# Minibinder substitutions against a Roseococcus C58 peptidase domain

The target was a peptidase C58 YopT-type domain-containing protein from Roseococcus, and the sequence used may cover just one domain of it.

Target sequence: MPRLEDDLAASFRQGVHLAQRDPAVSSEALLFGCPTSPGGVCFPLSALWVTRHMWYRGEGPAGRAAYLASDNSMRAAIATHRDASMRARFTLPPAKPWENYRLRVLNASRLAWMPLPLGEFRAGGRSFDRQAAGILASLTSSHSYHFICLHGGAPAKGHAMASYTASTVSQDRPLLYLFDPNWGEFKVSARHAQQFLARLLAWYDGHREFGPMTQFSLGRLRLRS

Starting binder, 63 residues: MKLNFKGKSSEEIFEEFKKALEKGEDPAIEFFKELQKNADILNPDEYQKLLDKMIEEYFKHFK

This is the structural model for those sequences.
């Protein structure tokens, strides 16, 4: 039976690294935190993964995981999350605080969000296979980076992952490099990418703090000029 | 602490926020909620400038 661990190239678990450094972050992280206890910093960590991958492509997954686990990276992620959460929540008018939060996190990493034609869609009424197919349809450009945002049962709950889409001519070559701050960096072949994503979504659907997914938001990422 | 921003300038609100931080309190959420409830006491530009200043001051104390 295929497990998520079978595609895991390097382990990283934000909850472990947060517990070691800043137990108090949860009081402010609850505004737009990830579905991990005590609240998570999944958005800034995913953004840091993207920029690290962009600048140091020759670095392997273990090197990126070590970079993200460093004191400097964790402190930057916590600070970015707290700052973006406060500004997103309390800026007037208080429209679209989730989108505002995400934009501020990406700007802190000098990343720009490029909207995709089919980058917003509902989870409800779809099997995990169809949800995964919807996500993959947006990840098609070779050498592209994306944010993959999941919205949980409550509107303020969310989770962010980041991906890099490789160029390949073979179904057995790696296509998708996906960083999930609760798992680490996955490396997935073109042949298995949809099945892998369906299993990851099923894991989140059963997750105690996240609950059933309601919506996905996908954006292509570029370095800001 | 009990917050009342009625009749106060943005400078007065900011100084109260700074004083709370200097006492070692963690005032951010309470102040931001009260400011948001009373958003009409400042024009939008003044509101945003005050919010930005309070957030910047907060992170001087809790980095």
């Amino acid at each position: 039976m295929p497990r998520l661990e079978d595609d895991l190239a390097a382990s990283f678990r934000q909850g472990v690294h947060l517990a070691q450094r800043d137990p108090a972050v949860s009081s402010e992280a609850l505004l737009f935190g990830c579905p991990t206890s005590p609240g998570g910093v999944c958005f800034p960590l995913s953004a840091l993964w993207v920029t690290r991958h962009m600048w140091y492509r020759g670095e392997g997954p273990a090197g990126r995981a070590a970079y993200l686990a460093s004191d400097n990276s964790m402190r930057a992620a916590i600070a970015t999350h707290r700052d973006a959460s406060m500004r997103a929540r309390f800026t007037l008018p208080p429209a679209k605080p989730w989108e505002n939060y995400r934009l501020r996190v990406l700007n802190a990493s000098r990343l720009a969000w490029m909207p995709l034609p089919l980058g917003e869609f509902r989870a409800g009424g779809r099997s995990f296979d169809r949800q995964a197919a919807g996500i993959l349809a947006s990840l098609t450009s070779s050498h592209s980076y994306h944010f993959i945002c999941l919205h949980g049962g409550a509107p303020a709950k969310g989770h962010a992952m980041a991906s890099y889409t490789a160029s390949t001519v073979s179904q057995d070559r790696p296509l998708l490099y996906l960083f999930d701050p609760n798992w680490g960096e996955f490396k997935v072949s073109a042949r298995h990418a949809q099945q892998f994503l369906a299993r990851l979504l099923a894991w989140y659907d059963g997750h105690r703090e996240f609950g059933p997914m309601t919506q996905f938001s996908l954006g292509r990422l570029r370095l800001r000029s | 602490m009990k917050l009342n921003f009625k009749g106060k300038s943005s400078e007065e609100i900011f100084e109260e926020f700074k004083k709370a931080l200097e006492k070692g309190e963690d005032p951010a959420i309470e102040f931001f909620k009260e400011l948001q409830k009373n958003a009409d006491i400042l024009n939008p530009d003044e509101y945003q400038k005050l919010l930005d200043k309070m957030i910047e001051e907060y992170f001087k104390h809790f980095k």

The site comprised the target's helical residues R82, D83, M86, R87, R89 and F90, plus T91 and L92 in the adjoining loop, a mix of charged and hydrophobic groups faced by binder helices 2 and 3. All structures, and all verdicts on whether binding rose, fell or held steady, came from computation rather than measurement. Each trial was built on, and compared with, the best design up to that point, called the parent sequence.

## The binder's contacts around target F90

Trial 1 combined F to M at position 32 with Q to Y at position 48, and computationally this binder bound less well than the parent sequence. Binder F32 had rested against target M86 and F90, while binder Q48 only grazed target T91 and L92. The variant could not be placed reliably on the target, so its contacts offered no explanation.

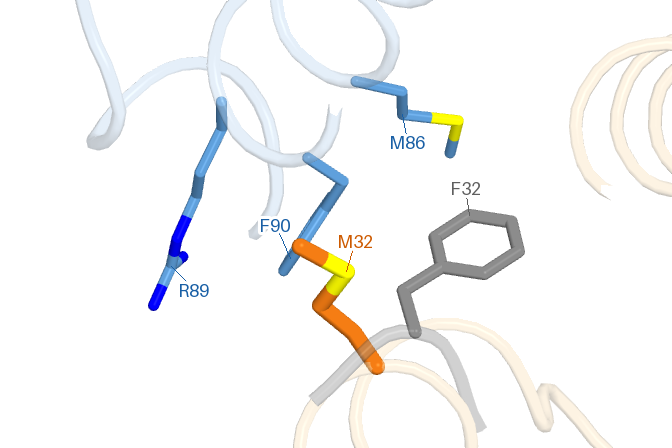
F to M at position 32, overlaid on the earlier pose near target M86, R89 and F90, with the old side chain gray, the new one orange and target residues blue. The close-ups each come from a single predicted structure, whose polar contacts are dashed; only those that persist from model to model count as bonds in the text.

Trial 2 introduced Y to E at position 47 and E to D at position 56, and what came out was a predicted decline in binding. Binder Y47 had hydrogen-bonded to the target's F90 backbone and leaned on its L92, whereas binder E56 hardly reached target R87. No dependable complex emerged. A short, charged glutamate would plausibly struggle to replace tyrosine's reach and hydrophobic ring.

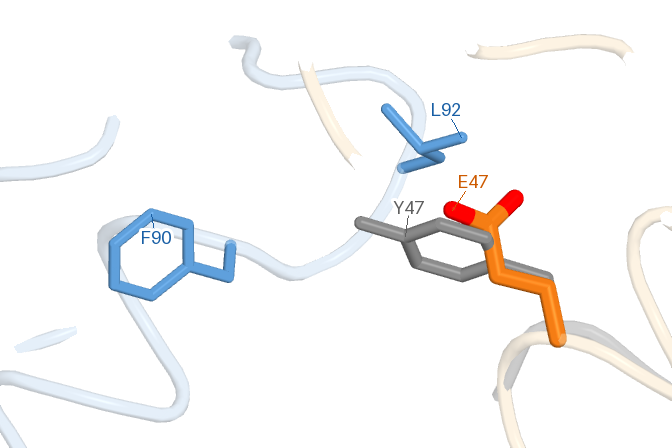
Y to E at position 47, overlaid on the earlier pose beside target F90 and L92.

In trial 3, D to N at position 26 with F to Y at position 32 weakened predicted binding. Binder D26 had no consistent target contact, so suspicion fell on the hydroxyl added beside the target's nonpolar M86 and F90. With the binding geometry unresolved, that remained an inference.

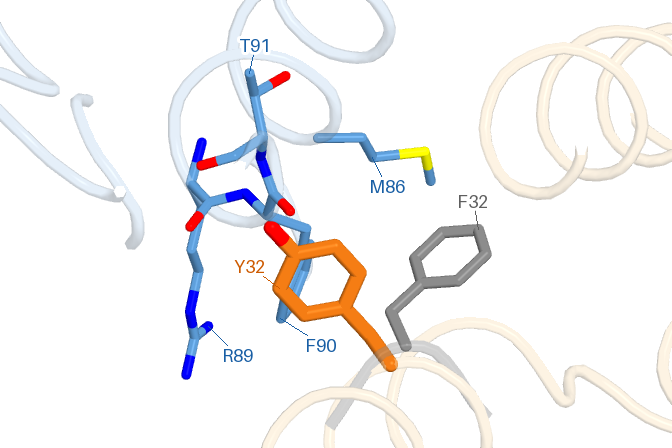
F to Y at position 32, overlaid on the earlier pose near target M86, R89, F90 and T91.

Trial 4 paired Q to K at position 36 with Q to Y at position 48, and the modelled binder compared far more favorably than the parent sequence. Binder K36 kept glutamine's hydrogen bond to the target's R89 backbone and its contact with F90. Binder Y48, unlike the glutamine it replaced, lay against target L92 and hydrogen-bonded to its backbone. Elsewhere, binder I29 gained contact with target M86, and binder K33 lost contact with target F90.

The new grip on the loop was an attractive explanation, but Y48 had also been present in trial 1, and neither substitution was tested alone. Both were carried forward in the new parent sequence.

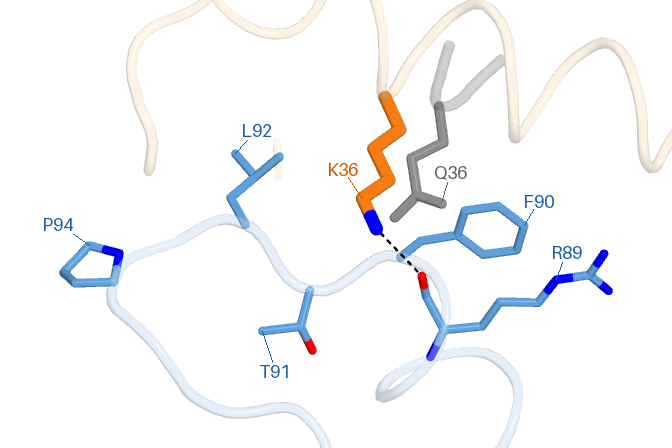
Q to K at position 36, with target R89, F90, T91, L92 and P94.

## Along the target helix and into its loop

Trial 5 introduced L to W at position 51 and F to H at position 59, and the result was a large predicted drop in binding. Binder L51 had nestled against target F90, and binder F59 had covered target R82, D83 and M86. The variant's placement was uncertain, but tryptophan may have been too bulky and histidine too polar for those roles.

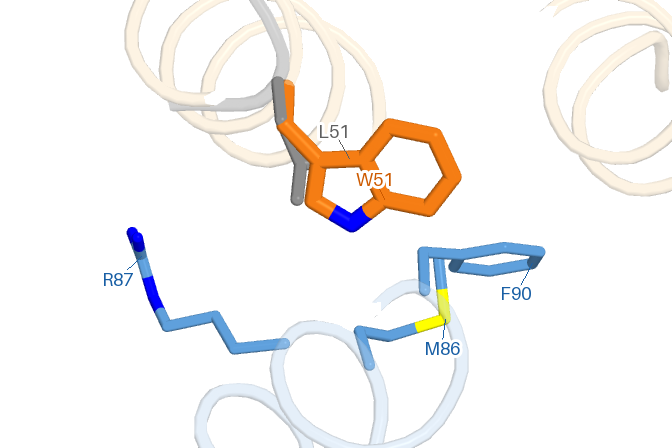
L to W at position 51, overlaid on the earlier pose near target M86, R87 and F90.

In trial 6, K to Y at position 36 with Y to F at position 47 greatly weakened predicted binding. Binder K36 and Y47 had hydrogen-bonded to the target backbone at R89 and F90, respectively. No trustworthy arrangement was found. Phenylalanine lacks tyrosine's hydrogen-bonding hydroxyl, and a rigid ring at 36 might not follow lysine's path.

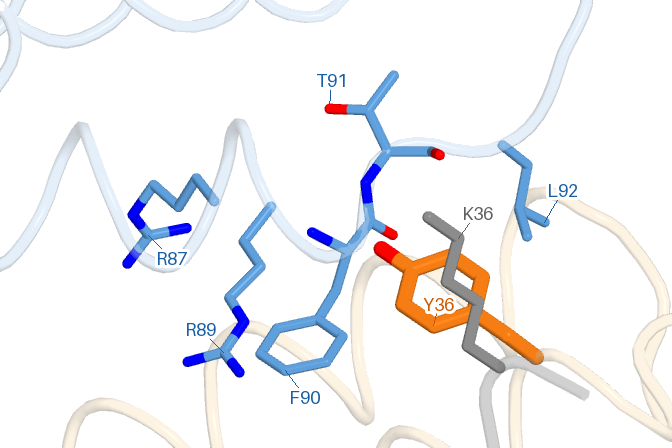
K to Y at position 36, overlaid on the earlier pose near target R87, R89, F90, T91 and L92.

Trial 7 combined I to F at position 55 with F to S at position 59, and computationally it compared unfavorably with the parent sequence. Binder F55 retained isoleucine's contacts with target M86 and R87 and also reached F90. However, binder S59 merely brushed target D83, where phenylalanine had covered R82, D83 and M86, and binder Y58 lost its contact with target M86. The extra reach at 55 apparently could not offset uncovering this end of the site.

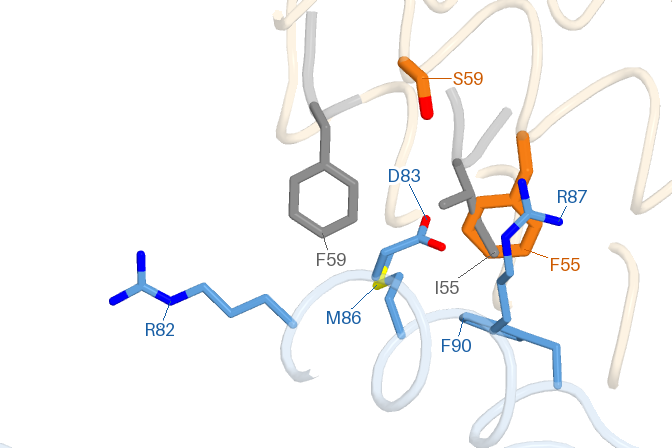
I to F at position 55 and F to S at position 59, with target R82, D83, M86, R87 and F90.

Trial 8 brought in I to Y at position 29 and Y to A at position 48, giving a steep decline in predicted binding. Binder I29 had touched target M86, and binder Y48 had held target L92. Alanine could supply neither tyrosine's broad surface nor a side-chain hydrogen bond, though without a settled complex, crowding at 29 was also possible.

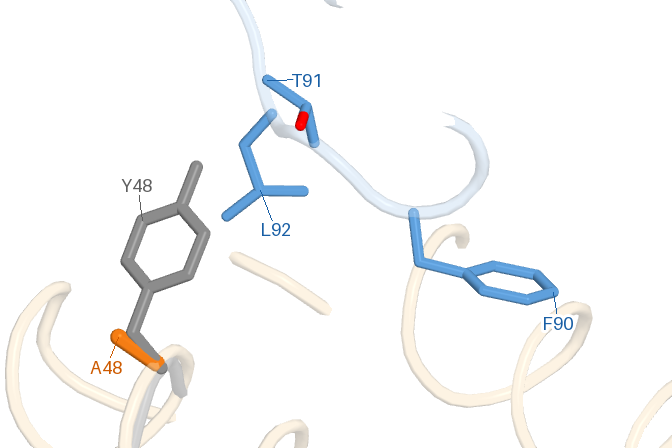
Y to A at position 48, overlaid on the earlier pose near target F90, T91 and L92.

In trial 9, L to I at position 51 with D to E at position 52 sharply weakened predicted binding. Binder L51 had met target F90, and binder D52 had formed a salt bridge with target R87. The variant's position on the target was unreliable. Both substitutions preserved chemical character, which suggested that branching or length mattered at one or both positions.

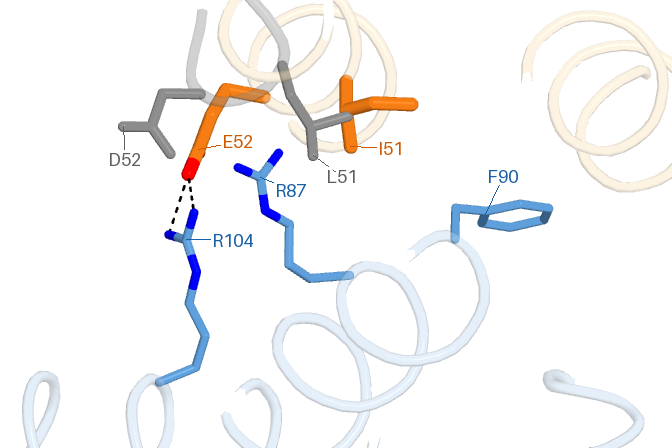
D to E at position 52 and L to I at position 51, with target R87, F90 and R104.

Trial 10 paired F to Y at position 32 with Y to F at position 48, and the modelled binder bound far less well than the parent sequence. This added a hydroxyl where binder F32 had met target M86 and F90, and removed the one available for binder Y48's bond to the target's L92 backbone. Either could have hurt, and no clear binding mode emerged to distinguish them.

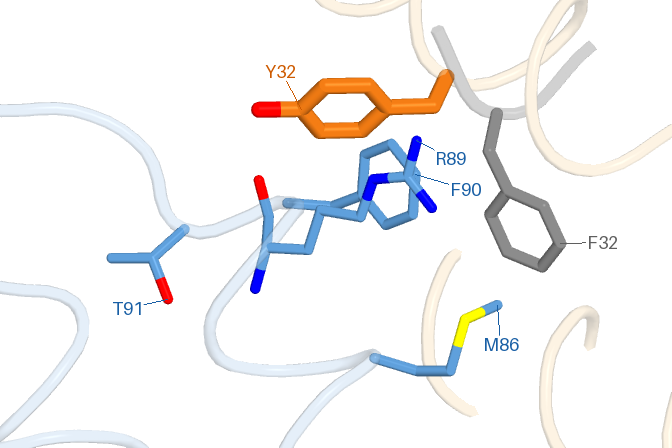
F to Y at position 32, overlaid on the earlier pose beside target M86, R89, F90 and T91.

## Target L92 and the flanking arginines

Trial 11 introduced K to N at position 36 and A to D at position 39, and what followed was a large computed loss of binding. Binder K36 had reached the target's R89 backbone, while binder A39 sat against target L92. The new contacts could not be established, but asparagine may have been too short, and aspartate would put a charge beside a hydrophobic side chain.

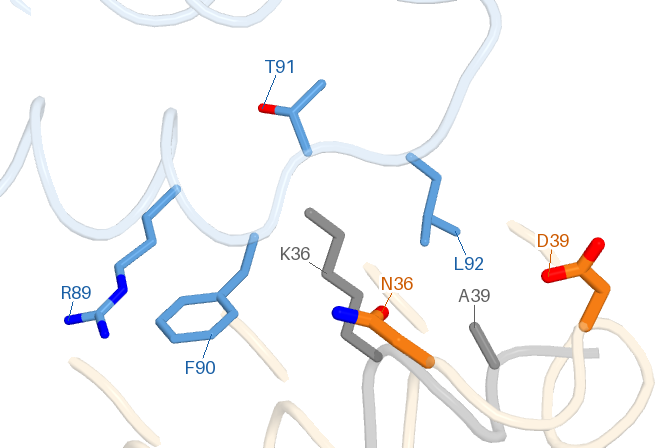
K to N at position 36 and A to D at position 39, overlaid on the earlier pose near target R89, F90, T91 and L92.

In trial 12, A to M at position 39 with D to T at position 52 weakened predicted binding substantially. Methionine may have overfilled the space between binder A39 and target L92, and neutral threonine could not reproduce binder D52's salt bridge with target R87. The complex was too uncertain to confirm either idea.

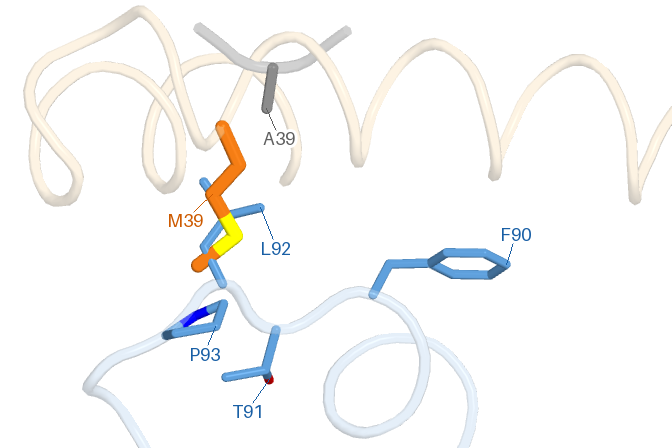
A to M at position 39, overlaid on the earlier pose near target F90, T91, L92 and P93.

Trial 13 combined F to E at position 32 with D to I at position 52, and computationally it fell far below the parent sequence. The binder gained a charge facing the target's hydrophobic M86 and F90 and lost the charge that had paired with target R87. Both looked like chemical mismatches, although no credible placement was obtained.

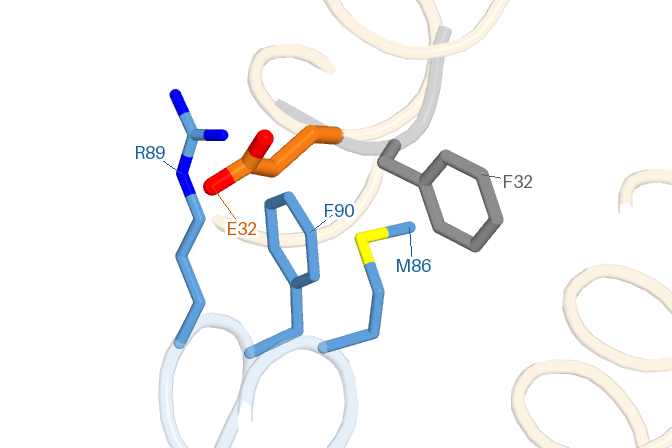
F to E at position 32, overlaid on the earlier pose near target M86, R89 and F90.

Trial 14 introduced F to Y at position 32 and D to S at position 52, yielding a large predicted decline in binding, again without a dependable complex. Serine could not form a salt bridge to target R87, and tyrosine once more brought a hydroxyl toward target M86 and F90. Every replacement of binder D52 had fared badly, glutamate included, hinting that both charge and length counted, though each came with a second substitution.

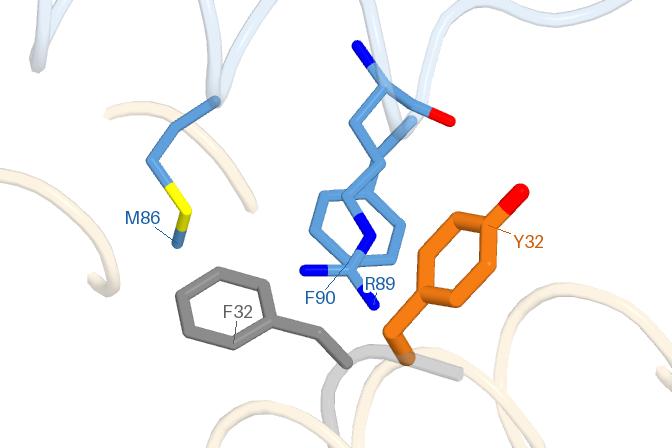
F to Y at position 32, overlaid on the earlier pose with target M86, R89 and F90.

In trial 15, F to M at position 32 with K to E at position 33 strengthened predicted binding. Binder M32 kept phenylalanine's contact with target F90 but gave up M86. Binder K33 had held a positive charge near target R89, whereas E33 formed a salt bridge with it and also lay against target F90.

Turning repulsion into attraction was the likeliest benefit, especially since M32 had been part of the setback in trial 1. The backgrounds differed, however, so neither substitution could take sole credit. Both entered the parent sequence.

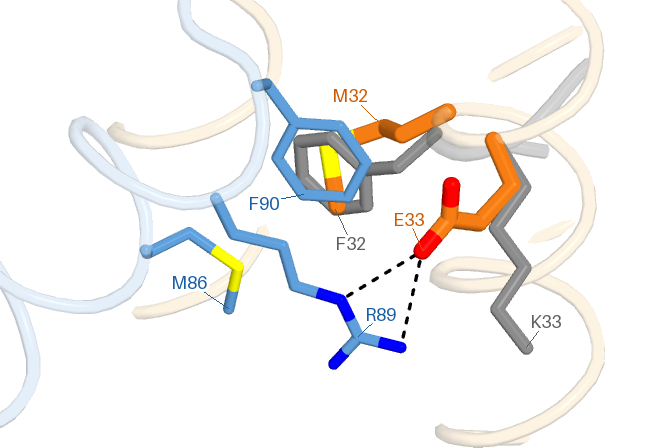
F to M at position 32 and K to E at position 33, with target M86, R89 and F90.

Trial 16 paired Y to M at position 47 with L to T at position 51, and the modelled binder bound much less well than the parent sequence. Methionine lacked the hydroxyl available for binder Y47's bond to the target's F90 backbone, and threonine offered that residue's ring less nonpolar surface than binder L51. These were inferences, as the variant had no well-defined position on the target.

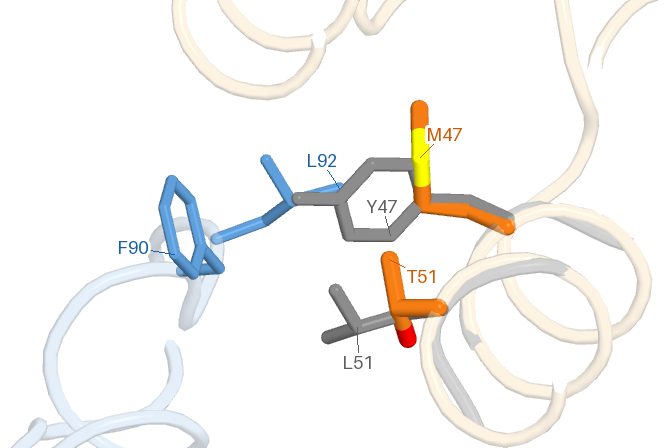
Y to M at position 47 and L to T at position 51, overlaid on the earlier pose beside target F90 and L92.

## What this target wanted from a binder

The best design came from trial 15 and carried M32, E33, K36 and Y48. Its interface was modelled with confidence, and its predicted binding was far better than the starting binder's.

Final binder: MKLNFKGKSSEEIFEEFKKALEKGEDPAIEFMEELKKNADILNPDEYYKLLDKMIEEYFKHFK

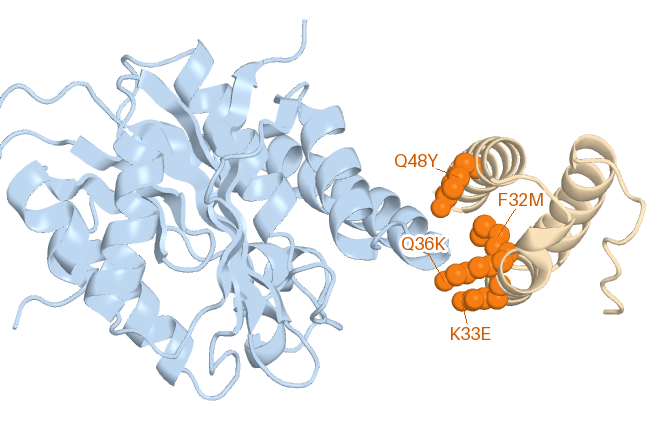
The whole final complex, with the target pale blue, the binder pale orange and side chains that differ from the start as orange spheres.

The predictions favored hydrophobic cover over the target helix. Binder M32 and L51 met target F90, while binder I29, I55, Y58 and F59 surrounded target M86, with F59 extending to R82 and D83. They also favored acidic partners for the flanking arginines: binder E33 for target R89 and binder D52 for target R87.

Toward the loop, the favored designs used long side chains to hydrogen-bond to the target backbone, with binder K36 reaching R89, Y47 reaching F90 and Y48 reaching L92. A small alanine at binder position 39 sat against target L92.

The binder substitutions to avoid, on these predictions, were polar groups at 32 or 59, bulk or charge at 39, asparagine or tyrosine at 36, tyrosine at 29, loss of the tyrosines at 47 and 48, and even conservative replacements of L51 and D52. Because substitutions always came in pairs, the evidence was firmer for these combinations than for any single position.